Target, a bacterial 2-aminomuconate deaminase: MSRKVEYSTPTNTMRPIGPYSHIAKVGEFITIGATAGVDPTTGKLIGPDIASQTLQILDAFEVMLASVGSDLSHVIHVNVYMKDMKDFDEMNAAYESKMGARKPARTAVAVIDVPKENALLTMNLTAVVAG

Starting design, a 69-residue minibinder: EEVEDTPADARAKRRVLRRLERLGKENGFSPREEKLYRRLRDHPKLYPVYAMRQILRLIKKLVAKRLAQ

Structure prediction before any mutation:
Amino acid sequence: MSRKVEYSTPTNTMRPIGPYSHIAKVGEFITIGATAGVDPTTGKLIGPDIASQTLQILDAFEVMLASVGSDLSHVIHVNVYMKDMKDFDEMNAAYESKMGARKPARTAVAVIDVPKENALLTMNLTAVVAG
Amino acid sequence: EEVEDTPADARAKRRVLRRLERLGKENGFSPREEKLYRRLRDHPKLYPVYAMRQILRLIKKLVAKRLAQ
């Protein structure tokens, strides 16, 4: 039985930098691809530090989730890809500030690089529709 | 990258910094809070107004959490 997978990239989000959509949805299941902390209108990093970039990523997730009938309270898993684990505590503080009591499963790892120049991290997530 | 400020944006950034200054005088800043504040104070052109407001919110939450302990 073939499932219909829907792809979307909301107009108020940054254009993808490659051959992908920001969001894929099948049934109630949602995934959002790797997202950097950029201003969606300019494509520039929102700030030079991990706190500003983390907050911007989470704001972008909120916008993307809303466009497909979900929100931060329905996230299942967040993956965090950091260029340097020295920034972990500051990333974690910014993340907690935005996520509040929402505590989805999370994976955080160090990586050699990410596609956006000078980005200190990217994140992706899986979620379900709010219903 | 630096953000070109309009006069309105420059005024908005000054308001954020004054709010942070009051917050620090009234409650003190931890080392983490001070580091975040000083980035905005010393390099405001590296942040658009939106980002400065997000960091203000972050610092407020960190202060509130610390004071509740």
């Amino acid at each position: 039985m073939s499932r219909k997978v829907e792809y979307s990239t909301p107009t108020n989000t940054m254009r993808p930098i490659g051959p992908y959509s920001h969001i894929a949805k099948v049934g109630e299941f949602i995934t959002i691809g790797a997202t950097a902390g950029v201003d969606p209108t300019t494509g520039k990093l929102i700030g030079p530090d991990i706190a500003s970039q983390t907050l911007q990523i989470l704001d972008a997730f909120e916008v993307m989730l809303a466009s497909v009938g979900s929100d931060l309270s329905h996230v299942i898993h967040v993956n965090v890809y950091m260029k340097d684990m020295k920034d972990f505590d500051e990333m974690n503080a910014a993340y907690e500030s935005k996520m509040g009591a929402r505590k989805p499963a999370r994976t955080a790892v160090a990586v050699i690089d990410v596609p956006k120049e000078n980005a200190l991290l990217t994140m992706n997530l899986t979620a379900v529709v709010a219903g | 990258e630096e953000v070109e400020d309009t006069p309105a944006d420059a005024r908005a950034k000054r308001r954020v910094l004054r709010r942070l200054e009051r917050l620090g005088k009234e409650n003190g800043f931890s080392p983490r809070e001070e580091k975040l504040y000083r980035r905005l104070r010393d390099h405001p052109k590296l942040y658009p107004v939106y980002a400065m407001r997000q960091i203000l919110r972050l610092i407020k939450k960190l202060v509130a959490k610390r004071l509740a302990q």

The site on the target comprised a loop stretch from Asp39 to Asp49 and two helical stretches, Ala51 to Asp59 and Glu90 to Ser97. It mixed nonpolar residues (Ile46, Pro48, Leu55, Ala93, Ala94) with acidic ones (Asp39, Asp49, Asp59, Glu90, Glu96), and the binder met it mainly through helices 2 and 3 and the loop between them.

All structures and binding outcomes here were computed, not measured. Each design was compared with its parent, the best design up to that point.

## Design 1: G24A

Gly24, in binder helix 1, had no lasting contact with the target. With alanine there, predicted affinity was essentially unchanged, and the substitution was not kept. Ala24 made no lasting contact either, so the added methyl group probably lay too far away to matter.

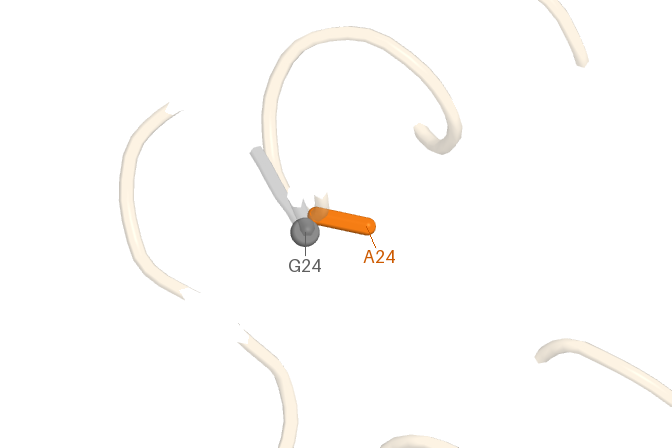
G24A, with the old side chain gray and the new one orange; target residues, blue in close-ups, were too distant to draw. In every panel, a dashed line is a polar contact in that particular model; only those that persist from model to model count as bonds in the text.

## Design 2: Q54I

Gln54, in binder helix 3, rested against target Leu55 and hydrogen-bonded to Asp59. Predicted affinity fell sharply with isoleucine, and the parent stayed. The complex could not be modelled reliably. Isoleucine's side chain cannot donate a hydrogen bond, so it probably deprived the target carboxylate of a polar partner.

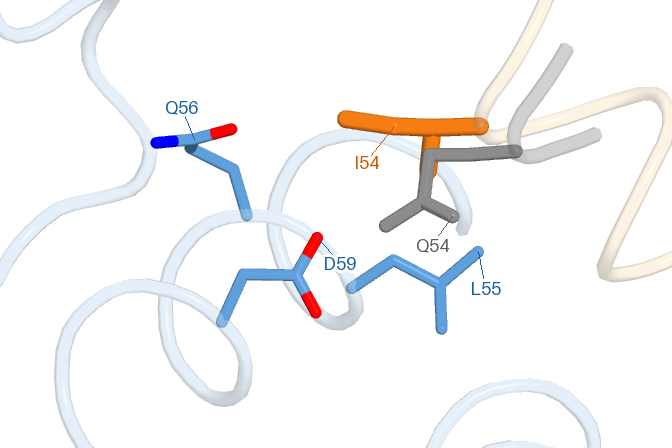
Q54I beside target Leu55, Gln56 and Asp59.

## Design 3: E1K

The binder's N-terminal Glu1 lay against target Lys44. Reversing its charge made predicted affinity fall, so glutamate was retained. Lys1 only grazed Lys44, plausibly because the two positive charges repelled each other.

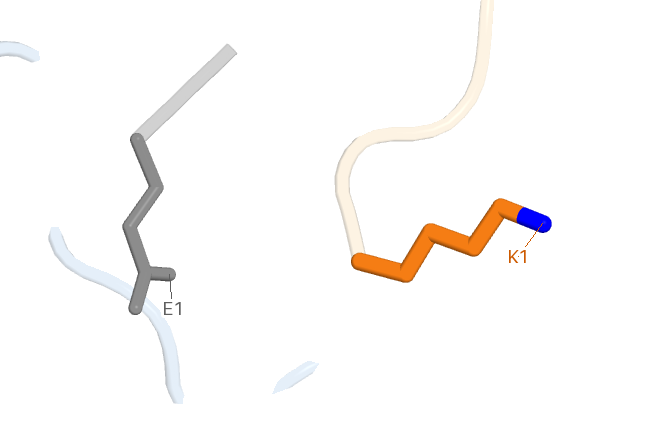
E1K, with the old binder laid onto the new pose and no target residue near enough to draw.

## Design 4: A51M

Ala51, in binder helix 3, just reached target Ile46. Predicted affinity rose with methionine, and this design became the parent.

Met51 nestled against target Ile46, Ser52, Leu55 and Gln56. Its long, flexible side chain probably filled space between the target's loop and helix that alanine had left empty. Other contacts shifted too. Binder Leu58 gained packing against target Ala93 and Ser97, and binder Tyr50 traded its hydrogen bond to Asp59 for contact with Gln56. Binder Arg32 and Tyr47 eased away from target Ala93 and Gly47, respectively.

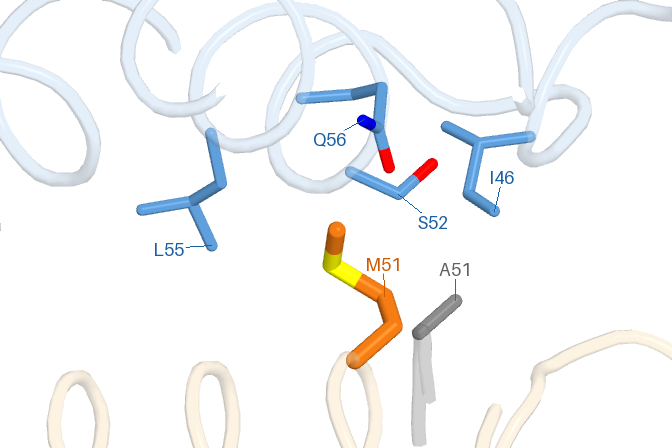
A51M among target Ile46, Ser52, Leu55 and Gln56.

## Design 5: L36D/Y47R

Binder Leu36, in helix 2, brushed target Ala51 and Glu90. Tyr47, in the binder loop, lay against target Pro48 and Ser52 and hydrogen-bonded to Asp49. Replacing both brought a steep fall in predicted affinity, and neither substitution was kept. No dependable pose emerged. Losing the aromatic ring or placing an aspartate near target Glu90 could each have been responsible.

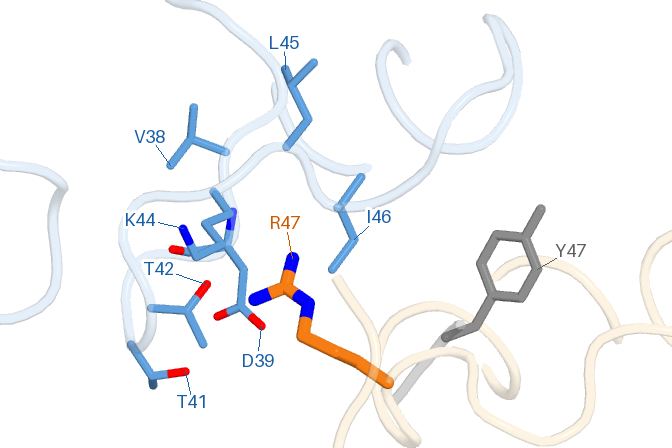
Y47R laid onto the earlier design's pose, near target residues including Asp39, Lys44 and Ile46.

## Design 6: K35T/Y47N

Binder Lys35, in helix 2, lightly touched target Glu90, while binder Tyr47 engaged Pro48, Asp49 and Ser52. Predicted affinity fell far below that of the parent, which was retained. The binder again could not be placed with confidence. Asparagine is too small to reproduce a tyrosine's packing, and loss of Tyr47 was the common suspect in this design and the previous one, although neither isolated it.

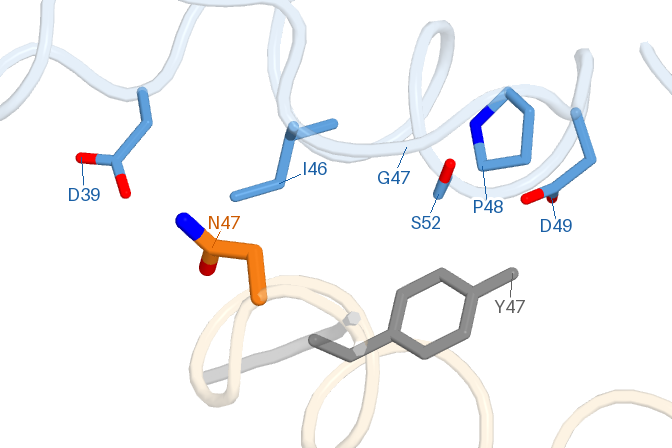
Y47N laid onto the earlier design's pose, near target residues including Pro48, Asp49 and Ser52.

## Design 7: E1D

In this parent, binder Glu1 only skimmed target Lys44. Shortening it to aspartate left predicted affinity level, and the parent stood. Asp1 had no persistent target contact, suggesting that the faint original one had contributed little.

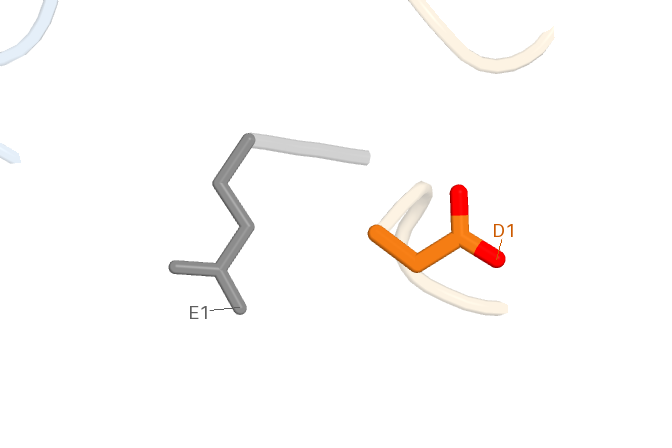
E1D, with the old binder laid onto the new pose and no target residue within drawing range.

## Design 8: K35T/R57Q

Binder Lys35 grazed target Glu90, and Arg57 in binder helix 3 had no stable partner on the target. Predicted affinity held steady, and the pair was not carried forward.

Thr35 lost the contact, while Gln57 just reached target Ser97. Binder Arg32 settled against target Asp89, and binder Gln54 came off target Leu55. Tolerance of K35T here pointed further toward Y47N as the damaging substitution in design 6.

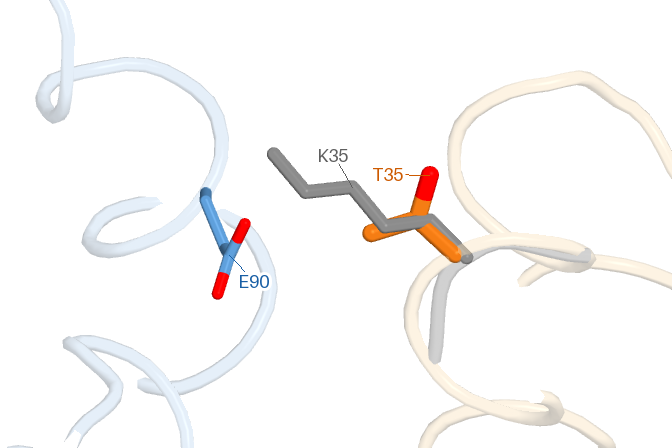
K35T beside target Glu90.

## Design 9: K35M

Binder Lys35, with its slight contact to target Glu90, was next replaced alone. Predicted affinity fell, so lysine stayed. Met35 brushed Glu90 much as lysine had, and the contacts did not explain the result. Lost charge alone seemed insufficient, since the design carrying threonine here had matched the parent.

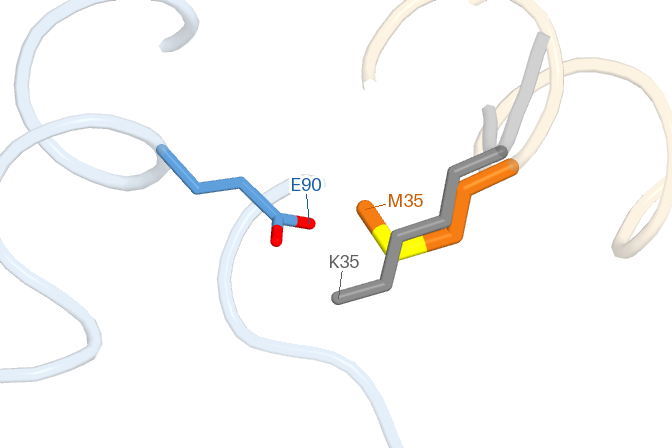
K35M beside target Glu90.

## Design 10: R32L/Y50R

Arg32, in binder helix 2, made glancing contact with target Asp89 and Ala93. Tyr50, in binder helix 3, leaned on target Gln56 and hydrogen-bonded to it. Predicted affinity rose, and both substitutions joined A51M in the new parent.

Leu32 packed against target Glu90. Arg50 kept a hydrogen bond to Gln56 and added salt bridges to target Asp39 and Asp59, although binder Gln54 lost its packing against Leu55. Arginine's broad, positive guanidinium group suits a pair of carboxylates and offered a plausible explanation, but its share could not be separated from that of Leu32.

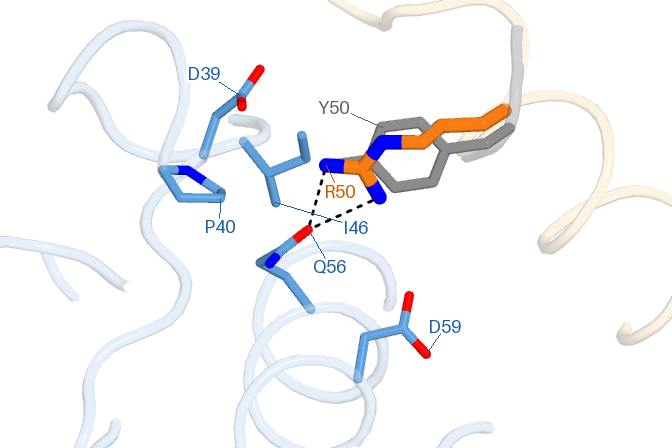
Y50R with target Asp39, Pro40, Ile46, Gln56 and Asp59.

## Design 11: M51L

Binder Met51 was seated against target Ile46, Ser52, Leu55 and Gln56. Leucine produced a large fall in predicted affinity and was discarded.

Leu51 kept Ile46 and Ser52 but no longer packed against Leu55 or Gln56. The binder loop also loosened, with Leu46, Tyr47 and Pro48 losing their packing against target Pro48, Ser52 and Ile46, respectively. Hydrophobicity was apparently not enough: the shorter, branched side chain seemed to lack methionine's reach and fit.

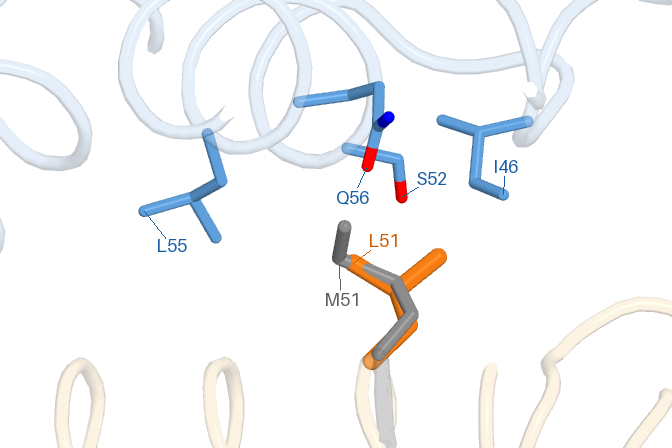
M51L among target Ile46, Ser52, Leu55 and Gln56.

## Design 12: E1D

Binder Glu1, still in marginal contact with target Lys44, was changed to aspartate in the newer parent. Predicted affinity hardly moved, and glutamate remained. This time Asp1 formed a salt bridge with Lys44, but an ion pair at a presumably mobile chain end may be worth little.

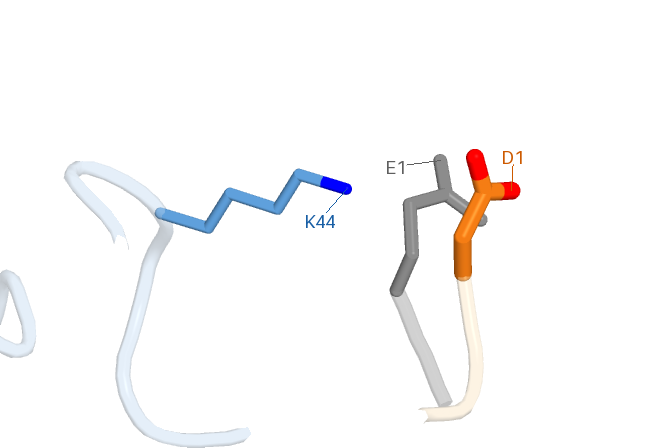
E1D beside target Lys44.

## Design 13: R39N

Arg39, in binder helix 2, lay against target Asp49 and formed salt bridges with it and Glu90. Asparagine gave about the same predicted affinity and was not adopted. Asn39 only grazed the two acids, while binder Leu36 gained packing against Glu90. That packing may have compensated, or the bridges may have offered little over solvation by water.

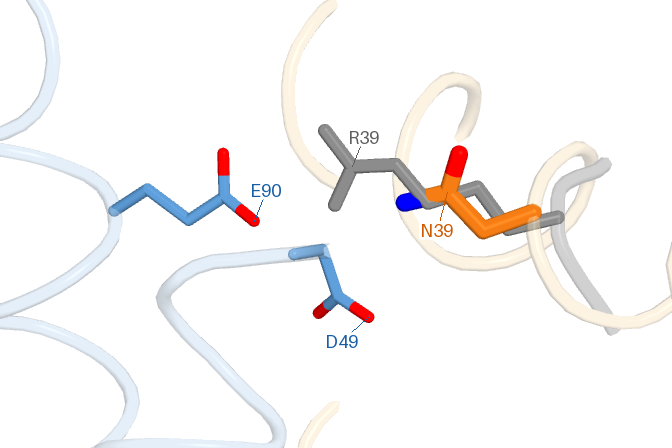
R39N with target Asp49 and Glu90.

## Design 14: L46K

Leu46, in the binder loop, rested on target Pro48. Predicted affinity neither rose nor fell appreciably, so the parent was kept. Lys46 made the same contact, probably using the hydrocarbon part of its side chain.

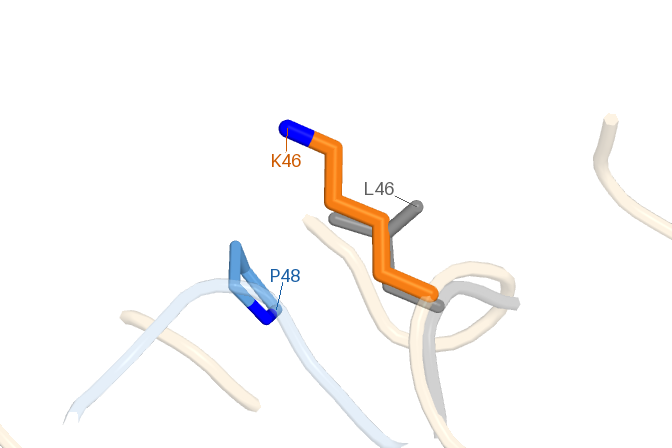
L46K beside target Pro48.

## Design 15: E1Y/R50K

Binder Glu1 skimmed target Lys44, while binder Arg50 bridged target Asp39 and Asp59 and hydrogen-bonded to Gln56. With both replaced, predicted affinity fell, and the pair was dropped.

Tyr1 packed against Lys44, but Lys50 retained only a faint contact with Asp59. The lost arginine network was the likelier cause, since lysine's single amine spans several partners less readily, though a cost from Tyr1 could not be excluded.

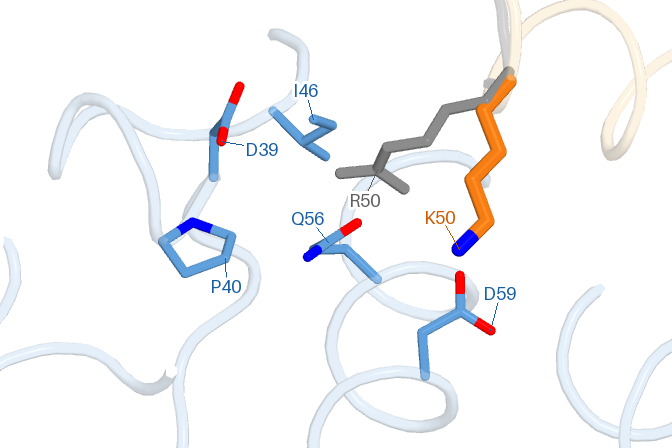
R50K with target Asp39, Pro40, Ile46, Gln56 and Asp59.

## Design 16: E1D/K60Q

Binder Glu1 lightly touched target Lys44, and Lys60 in binder helix 3 had no lasting target contact. Predicted affinity stayed close to the parent's, and neither substitution was kept. Asp1 again formed a salt bridge with Lys44 and Gln60 remained off the interface, suggesting that both changes were peripheral.

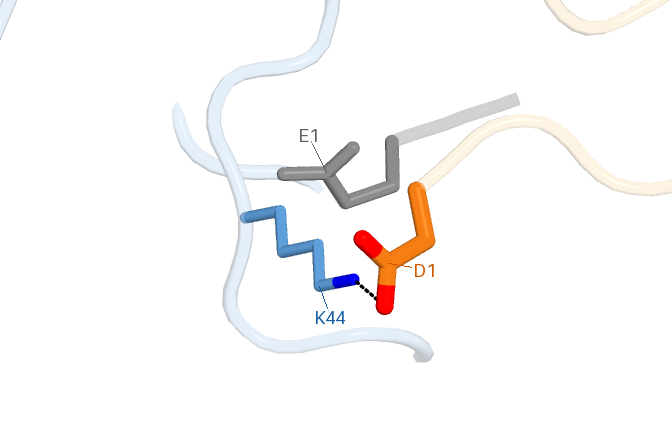
E1D next to target Lys44.

## What the predictions favored

The best was design 10, which differed from the start by R32L/Y50R/A51M: EEVEDTPADARAKRRVLRRLERLGKENGFSPLEEKLYRRLRDHPKLYPVRMMRQILRLIKKLVAKRLAQ

Its predicted affinity was far above that of the starting design, and its interface was modelled with confidence.

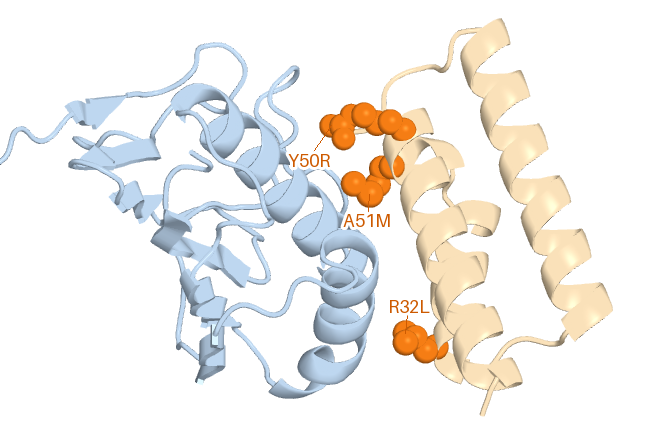
The whole final complex, with the target pale blue, the binder pale orange and side chains that differ from the start as orange spheres.

The predictions favored a long, flexible, nonpolar side chain at binder position 51, where methionine reached from target Ile46 to Leu55 and Gln56. Beside it they favored hydrogen-bond donors facing the target's acids: Gln54 for Asp59 and, on evidence from paired substitutions, Arg50 for both Asp39 and Asp59. Binder Tyr47 also appeared important, supplying a ring against target Pro48 and a hydrogen bond to Asp49.

Along the target's other helical stretch, binder Leu32 and Lys35 met Glu90, Leu58 covered Ala93, Ala94 and Ser97, Lys61 bonded to the Ser97 backbone, and Lys65 paired with Glu96. Leu32 was never tested alone, and Leu58, Lys61 and Lys65 were never varied.

In the binder, the predictions disfavored alanine or leucine at 51, isoleucine at 54, methionine at 35, lysine at 1 and, less certainly, lysine at 50 or replacement of Tyr47. They tolerated G24A, R39N, L46K and E1D. Overall, they rewarded close fit and matched polar groups around target Ile46, Leu55 and Asp59 more than additional salt bridges at the edges of the site.